Scientist: The site on this target, a DUF3158 family protein from Gammaproteobacteria, combines greasy helix surfaces, charged side chains and a loop with exposed backbone. How does a small helical binder cover the grease while satisfying the polar groups?

The target sequence is MQQTAFQALQHSASLKGLLKPFKGNRELAQLAEQCEALEQGLLELAQGLLAQVRRPPFTLLPTRLIEQRTSAHTTFLRWQHIATRRMGVGVWAEMLRQDKTPEYLLQDLYEMELQRITLNMQISLIHSI

The starting minibinder is DERETERLQDALDRLFDFAYELAPEAARMLSISDRRRVFRRFEPRARGLLARLRRSRVPAARYLEHIVRALVRAVWEGFDLHD

Computed backbone of the complex, before any changes:
Amino acid sequence: MQQTAFQALQHSASLKGLLKPFKGNRELAQLAEQCEALEQGLLELAQGLLAQVRRPPFTLLPTRLIEQRTSAHTTFLRWQHIATRRMGVGVWAEMLRQDKTPEYLLQDLYEMELQRITLNMQISLIHSI
Amino acid sequence: DERETERLQDALDRLFDFAYELAPEAARMLSISDRRRVFRRFEPRARGLLARLRRSRVPAARYLEHIVRALVRAVWEGFDLHD
């Protein structure tokens, strides 16, 4: 997969177009359809990231990426420690500091975290519109 | 005043861009306290824009207020600043 944080920024430009106030030629129904389509695309990208972490060599790590829903039904991606089930940034940070994490994975893990942050930001924002 | 609406939208665009500029910095932080420090760089600019929007009489100001509040929540959620 060549999808990067750069591609997530491309989606943010589309999202900025939806954030502008209505003009007289845009209807609420049209806006709602556009928001739903963009949210669905973001959720598909989130599923791609989840799938990537479930494949080797990332299966060697003591952590996994999970999907969590808020009370507002917003989907968020979080890191979870497999053995303790703790979640959050602390879990990701501990993984990077342990000498068991292969050094050749560090850049990929940074890129995954950037994708996780960017996806969560965009999903949260589009869901709030 | 349509000029004021455009200026407020430009400020929102800049705030949105700033959030995405901070995301790589947050991703490099290895503690939640360091990530909160990155968020604290974002939060004052968002609060400043919110204050401008609350004082403004342009029709779009309430909608733009909603969008700024949603963006603050989105950055908080994206940085995963929960305990």
């Amino acid at each position: 997969m060549q999808q990067t944080a750069f591609q997530a920024l491309q989606h943010s430009a589309s999202l900025k177009g939806l954030l502008k106030p209505f003009k007289g030629n845009r209807e609420l129904a049209q806006l709602a359809e556009q928001c739903e389509a963009l949210e669905q695309g973001l959720l598909e990208l989130a599923q791609g990231l989840l799938a990537q972490v479930r494949r080797p060599p990332f299966t060697l790590l003591p952590t996994r990426l999970i999907e969590q829903r808020t009370s507002a039904h917003t989907t968020f991606l979080r890191w979870q420690h497999i053995a303790t089930r703790r979640m959050g940034v602390g879990v990701w940070a501990e993984m990077l500091r342990q000498d068991k994490t292969p050094e050749y994975l560090l850049q990929d893990l940074y890129e995954m975290e950037l994708q996780r942050i960017t996806l969560n930001m965009q999903i949260s924002l589009i869901h709030s519109i | 005043d349509e000029r004021e609406t455009e200026r407020l939208q430009d400020a929102l665009d800049r705030l949105f861009d700033f959030a995405y500029e901070l995301a790589p910095e947050a991703a490099r932080m290895l503690s939640i306290s360091d990530r909160r420090r990155v968020f604290r760089r974002f939060e004052p600019r968002a609060r400043g824009l919110l204050a401008r929007l609350r004082r403004s009489r342009v029709p779009a100001a309430r909608y733009l207020e909603h969008i700024v509040r949603a963006l603050v929540r989105a950055v908080w959620e994206g940085f995963d600043l929960h305990d």

Colleague: We can compare mutants, each against the baseline, the best design so far. All structures and binding effects here are computed, not measured.

Scientist: Take A23W/I67F. Binder A23 grazes target L114, I117, T118 and M121, while I67 rests against target L19 and I129. Is predicted binding better or worse?

Colleague: Far worse. W23 presses on target I117, T118 and M121, and F67 adds L18 and L125. But binder F16 and Y20 lose contacts, so the added bulk may displace its neighbours.

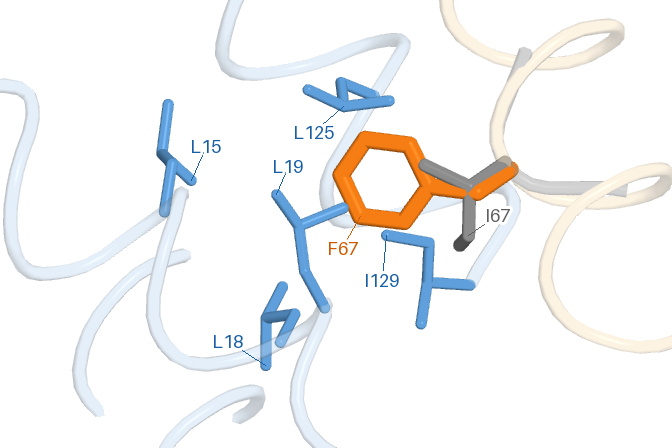
I67F near target L18, L19, L125 and I129, with the old side chain gray, the new one orange and target residues blue. Dashes in these pictures mark polar contacts in a single prediction; a bond that most other predictions lack is treated as absent in the text.

Scientist: In F16I/Y20E, F16 lies against target L15, K16, L19 and L125. Y20 touches target L9, T118 and M121 and hydrogen-bonds to Q122. Which ranks stronger, mutant or baseline?

Colleague: The mutant is predicted stronger and becomes the baseline. I16 keeps those contacts except L125, and E20 hydrogen-bonds to the backbone of target L15. A carboxylate may suit that loop better than a ring, though either change could be responsible.

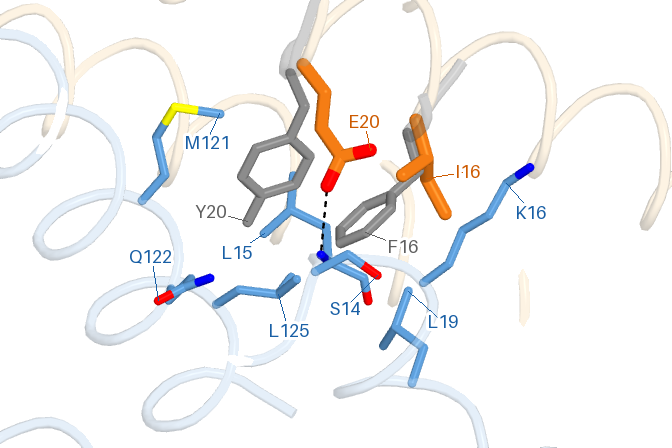
F16I/Y20E among target L15, K16, L19 and Q122.

Scientist: Does E20L/A26P/I32F/R35Q hurt or help? E20 holds that backbone, A26 and I32 skim target I117 and V89, and R35 forms a salt bridge with target E113.

Colleague: It hurts badly in the prediction. P26 and F32 settle against target I117 and V89, but the hydrogen bond and salt bridge vanish. Proline may also strain the first helix.

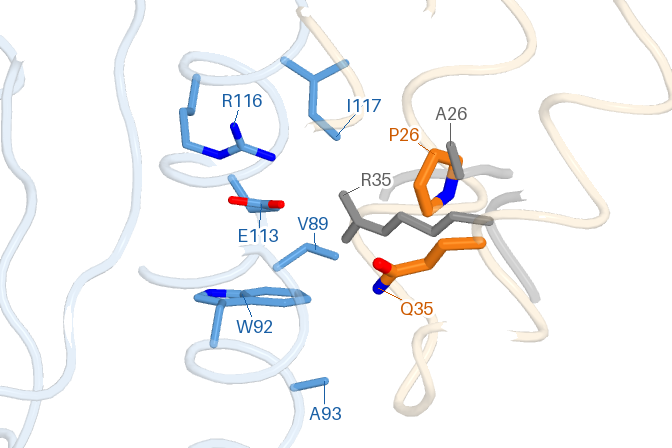
R35Q and A26P near target V89, E113 and I117.

Scientist: Label Q9A/D13N/E77S/G78A as gain, loss or neutral. Q9 has no stable partner, D13 touches target K16 and pairs with K23, E77 meets target S124, and G78 brushes the helix around I117.

Colleague: A predicted gain, and all these changes carry forward. N13 hydrogen-bonds to the backbone of target L18 and L19, S77 meets F76, and A78 nestles against I117, N120 and M121. A9 makes only light contact. An amide can both donate and accept hydrogen bonds, and alanine steadies a helix, so several changes may contribute.

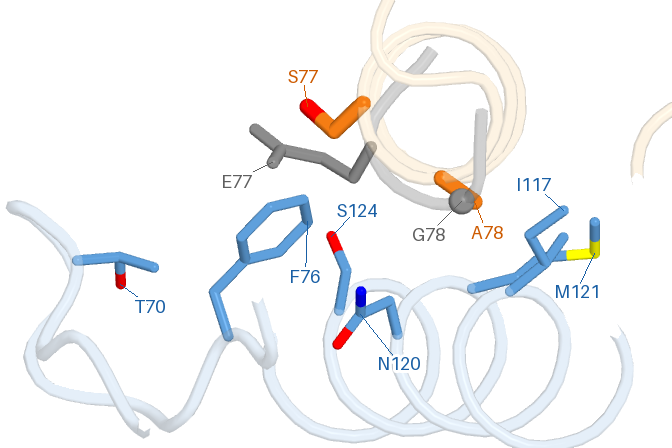
G78A and E77S beside target F76, I117, N120 and M121.

Scientist: Next is A27G/R28G/P59I/A78E. A27 sits against target E113 and L114, R28 and P59 graze target Y110 and N25, and A78 occupies that niche. Better or worse?

Colleague: Far worse, as modelled. Both glycines make only faint contact, I59 has no stable partner, and E78 retains just target M121. Glycines probably loosen the helix, while glutamate may fit the niche poorly.

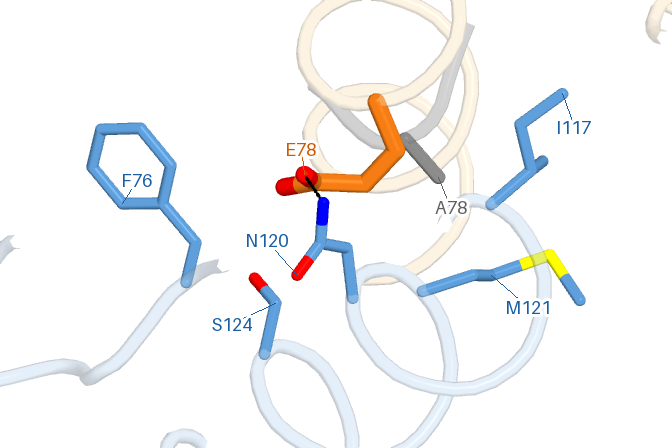
A78E near target I117, N120 and M121.

Scientist: How does A26M/F79L rank? A26 skims target I117, and F79 leans on it.

Colleague: The baseline is predicted to bind more strongly. M26 still only skims I117, and L79 leaves it, brushing target V89 and R116. Losing the ring's cover over I117 is a plausible cost.

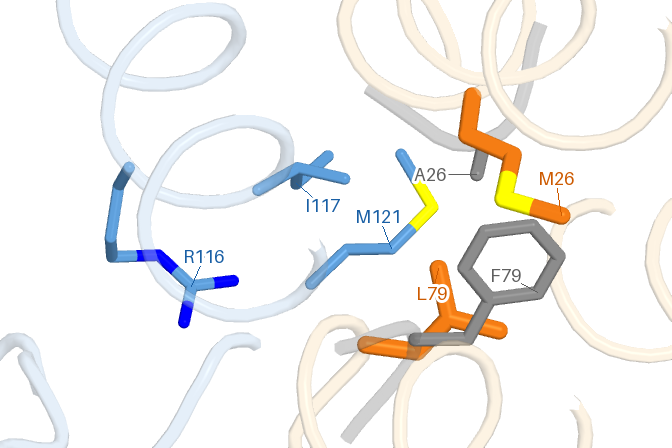
F79L and A26M around target R116 and I117.

Scientist: Does A27S/Y63F help or hurt? A27 meets target E113 and L114, and Y63 lies among target F22, L28 and L31.

Colleague: Neither, by prediction, so the baseline stays. Both replacements keep the same partners. Position 63 seems to work through its ring, with the hydroxyl dispensable.

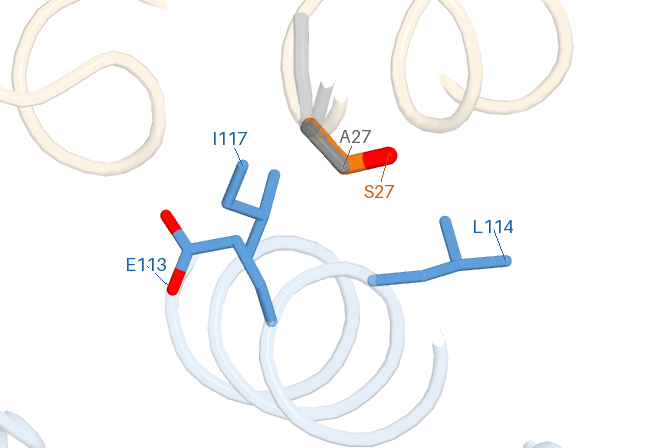
A27S beside target E113 and L114.

Scientist: How would you label D17W/A27K/A78H/F79M? D17 pairs with target K16, A27 touches target E113 and L114, and A78 and F79 both contact target I117.

Colleague: A computed loss. K27 bridges to target E111, H78 hydrogen-bonds to S124, and M79 keeps I117. However, W17 cannot pair with K16's charge, and binder D80 loses its bridge to target R116. The new polar contacts apparently fail to compensate.

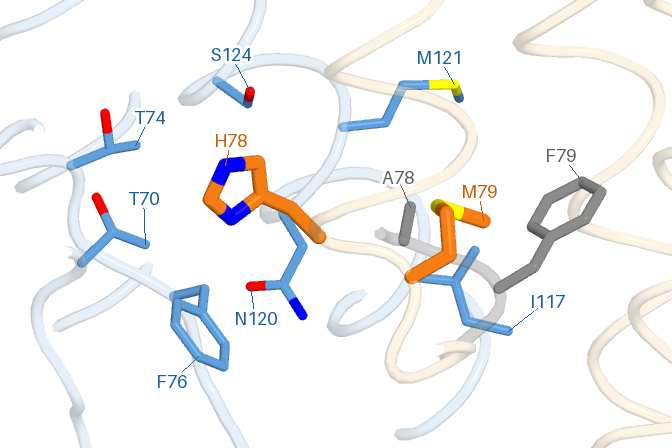
A78H and F79M near target F76, I117, N120 and S124.

Scientist: With N13Y/D17Y, the old residues hold the target's L18 and L19 backbone and its K16 charge. Better or worse?

Colleague: Predicted binding is worse. Y13 hydrogen-bonds to the backbone of target L19 and K20, but Y17 merely touches K16, and binder E20 loses its bonds to target S14 and L15. The rings may shift the loop.

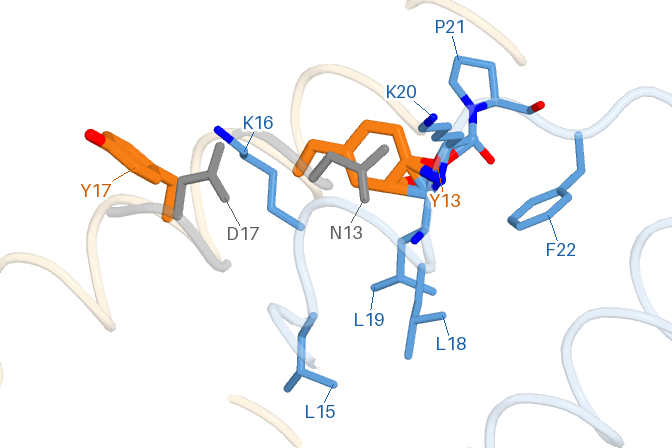
N13Y/D17Y along target K16, L18, L19 and K20.

Scientist: Rank N13A/A60R/R73A/F79Y. N13 grips the loop backbone, A60 touches target F22, R73 grazes target S128, and F79 covers target I117.

Colleague: The predictions favor the baseline. R60 and Y79 keep their partners, A73 has none, and A13 touches only target K16. A methyl group cannot replace the amide's hydrogen bonds, which may explain the drop.

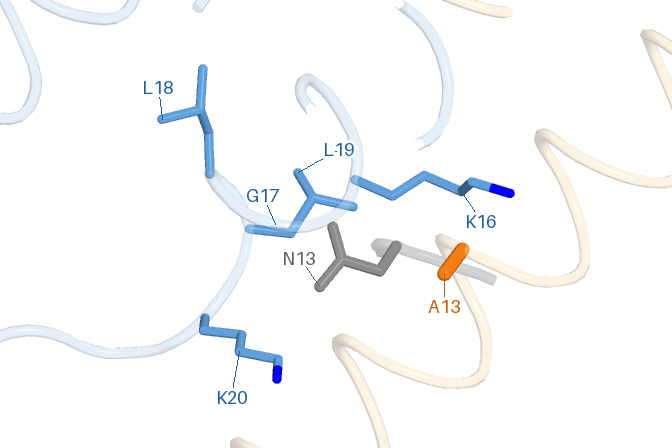
N13A beside target K16, G17, L18 and L19.

Scientist: What does L30M/A60R do to binding? L30 rests on target A93, and A60 on target F22.

Colleague: It is expected to hurt. M30 adds target L96 and R60 keeps F22, yet binder T5 loses target F22 and K23. That also happened in the previous mutant with A60R, so arginine may crowd this corner, although T5 could simply be easy to dislodge.

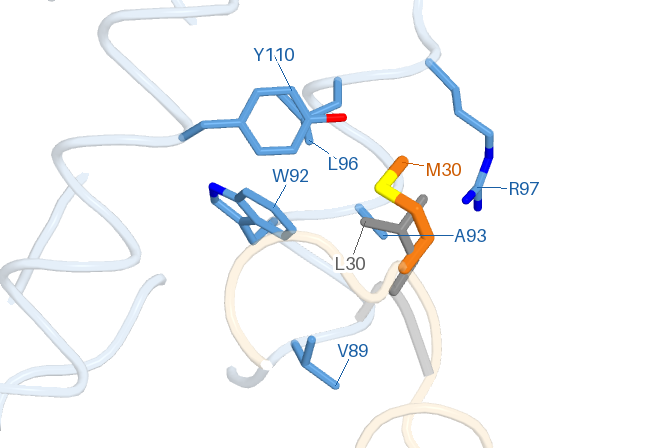
L30M near target A93 and L96.

Scientist: Gain, loss or neutral for E2D/T5Y/R28E/R73L? E2 touches target K23, T5 touches target F22 and K23, and R28 and R73 skim target Y110 and S128.

Colleague: A loss in the model. D2 bridges to target K23, Y5 hydrogen-bonds to the L19 backbone, E28 meets Y110, and L73 has no partner. Meanwhile binder N13 loses its backbone bonds, perhaps because tyrosine competes for the same loop.

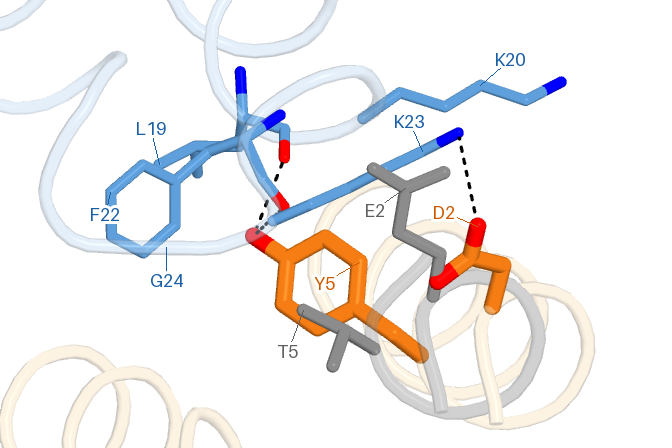
T5Y and E2D near target L19, K20, F22 and K23.

Scientist: Consider N13Q/L64Y. N13 bonds to the loop backbone, and L64 sits against target F22. Better or worse?

Colleague: Worse, computationally. Y64 hydrogen-bonds to the backbone of target L19, while Q13 only touches K16. Glutamine keeps the amide but may be too long to place it, or tyrosine may get in its way.

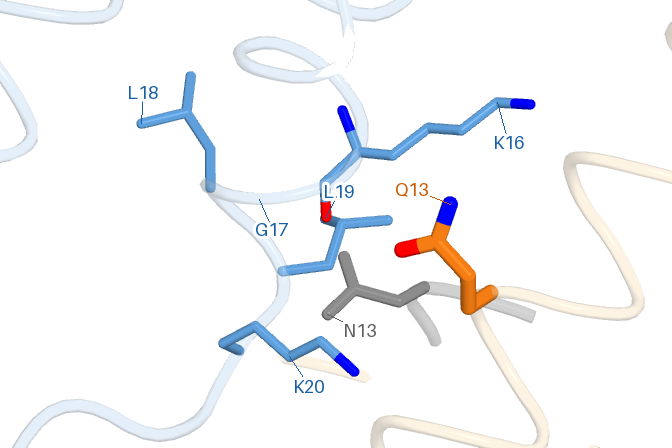
N13Q beside target K16, L18 and L19.

Scientist: Where does A27S/H82N rank? A27 contacts target E113 and L114, and H82 contacts target F76.

Colleague: Its predicted binding looks equivalent, and the baseline stands. S27 keeps both partners, while N82 lets go of F76, suggesting that this contact contributes little.

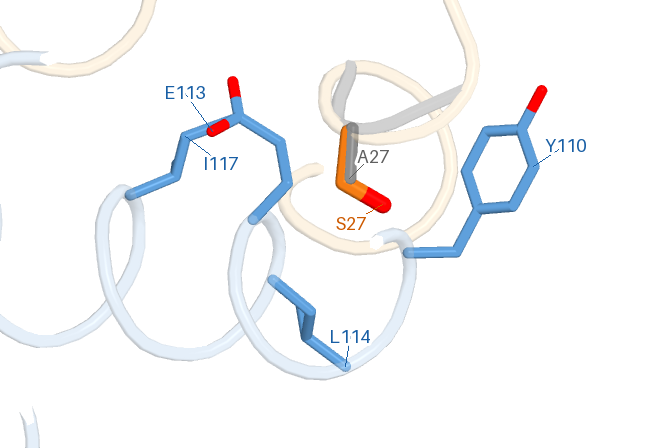
A27S with target Y110, E113 and L114.

Scientist: Does N13D/E20Y/S77E/A78G help or hurt? It restores starting residues. Currently N13 holds the loop, E20 hydrogen-bonds to target S14, Q122 and the L15 backbone, S77 meets target F76, and A78 fills its niche.

Colleague: It is predicted to hurt. Y20 bonds to target Q122 and E77 to S124, but D13 only touches K16, and G78 leaves the niche largely empty. Aspartate's side chain cannot donate hydrogen bonds, and positions 13 and 20 both release the backbone, a likely cost.

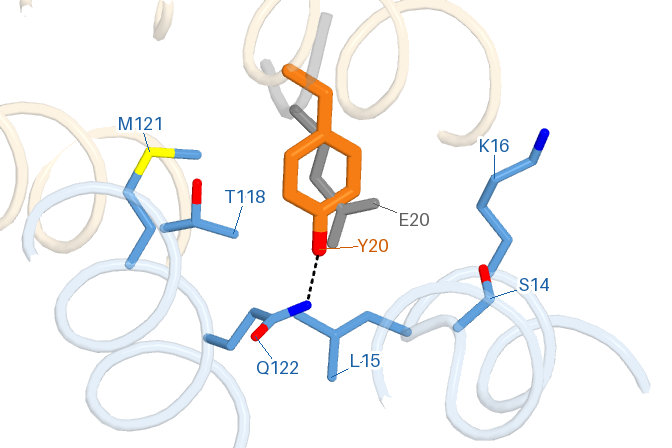
E20Y among target S14, L15, M121 and Q122.

Scientist: Label E6R/E20K/A26E/A60G. E6 pairs with target K23, E20 has those hydrogen bonds, A26 grazes target I117, and A60 touches target F22.

Colleague: A predicted loss. E26 reaches target I117, but R6, K20 and G60 on the binder find no lasting partners. The charge reversals probably clash with this lysine-rich loop.

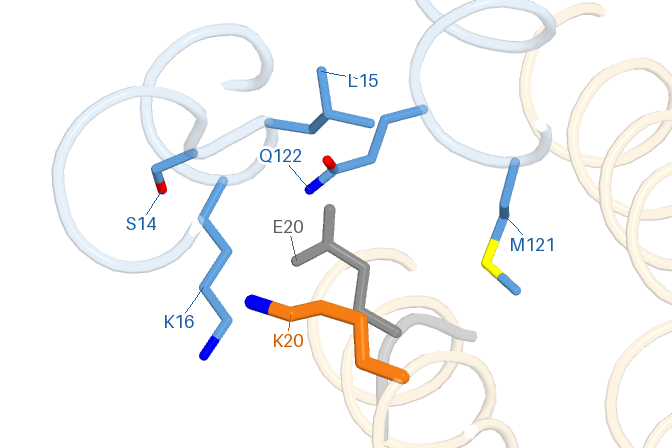
E20K near target S14, L15, K16 and Q122.

Scientist: Is N13T/A23S better or worse? N13 holds the loop backbone, and A23 lightly touches target L114, I117, T118 and M121.

Colleague: Modelled binding is worse. S23 stays in light contact, T13 only touches target K16, and binder E20 loses target S14 and L15. Threonine's short, branched side chain seems a poor substitute for the amide, though serine may share the blame.

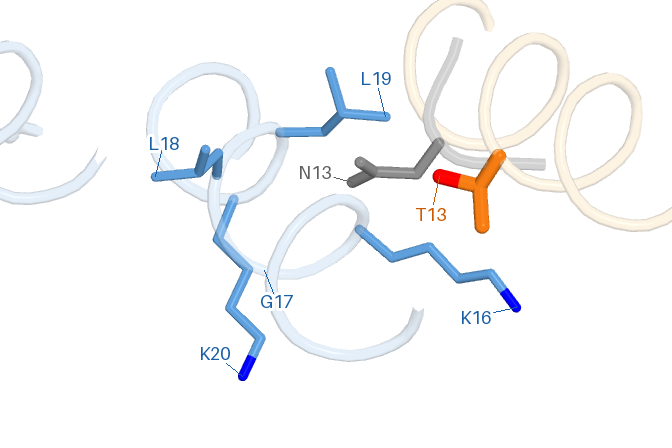
N13T beside target K16, G17, L18 and L19.

Scientist: Rank L30E/H82D. L30 lies on target A93, and H82 on target F76.

Colleague: They look equivalent in the prediction, so neither change is kept. E30 keeps target A93, adds L96, bridges to R97 and hydrogen-bonds to Y110, while D82 loses F76. The cost of shedding water may offset those polar contacts.

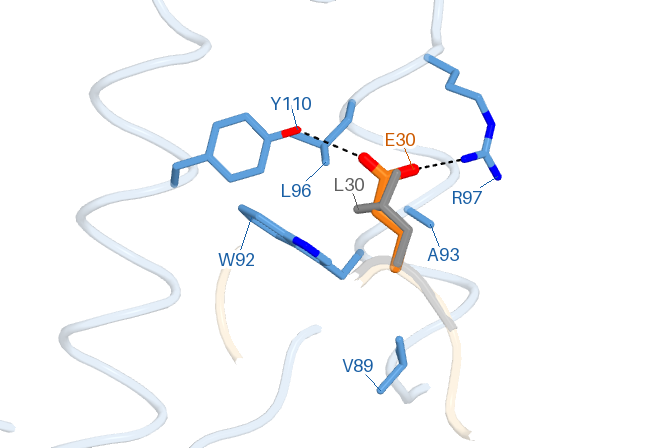
L30E among target A93, L96, R97 and Y110.

Scientist: Which design comes out best overall?

Colleague: The one carrying Q9A/D13N/F16I/Y20E/E77S/G78A. It has a confidently modelled interface and is predicted to bind far better than the start.

Its sequence is DERETERLADALNRLIDFAEELAPEAARMLSISDRRRVFRRFEPRARGLLARLRRSRVPAARYLEHIVRALVRAVWSAFDLHD

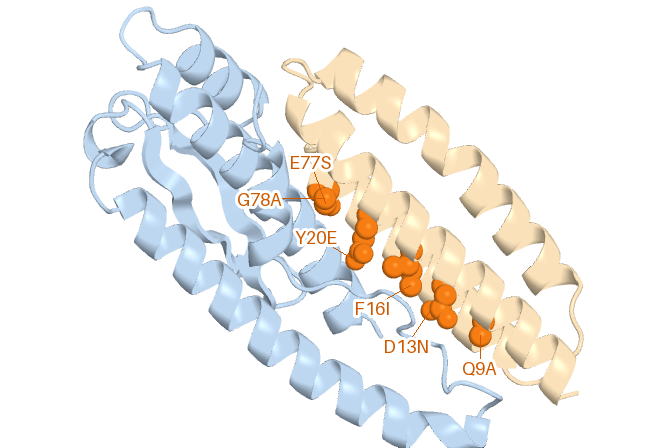
The final complex, with the target pale blue, the binder pale orange and side chains that differ from the start as orange spheres.

Scientist: What does this target want from a binder?

Colleague: The predictions favor precise polar contacts along the target's loop: binder N13 to the L18 and L19 backbone, and binder E20 to S14, Q122 and the L15 backbone. Every mutant replacing either fares worse, though always with other changes alongside. Binder E6 and D17 complement target K23 and K16, while binder R35 and D80 pair with target E113 and R116.

On the greasy surfaces, they favor a binder ring at 63 against target F22, L28 and L31, aliphatic residues at 16, 67 and 71 over target L19, L125 and I129, and a small A78 beside F79 at target I117. Binder position 27 tolerates serine, and 30 and 82 appear forgiving.

The changes to be wary of are added bulk at 23 and 67, arginine at 60, glycine or proline within helices, and positive charges facing the loop's lysines. In these predictions, new contacts seldom pay when they displace the existing backbone hydrogen bonds.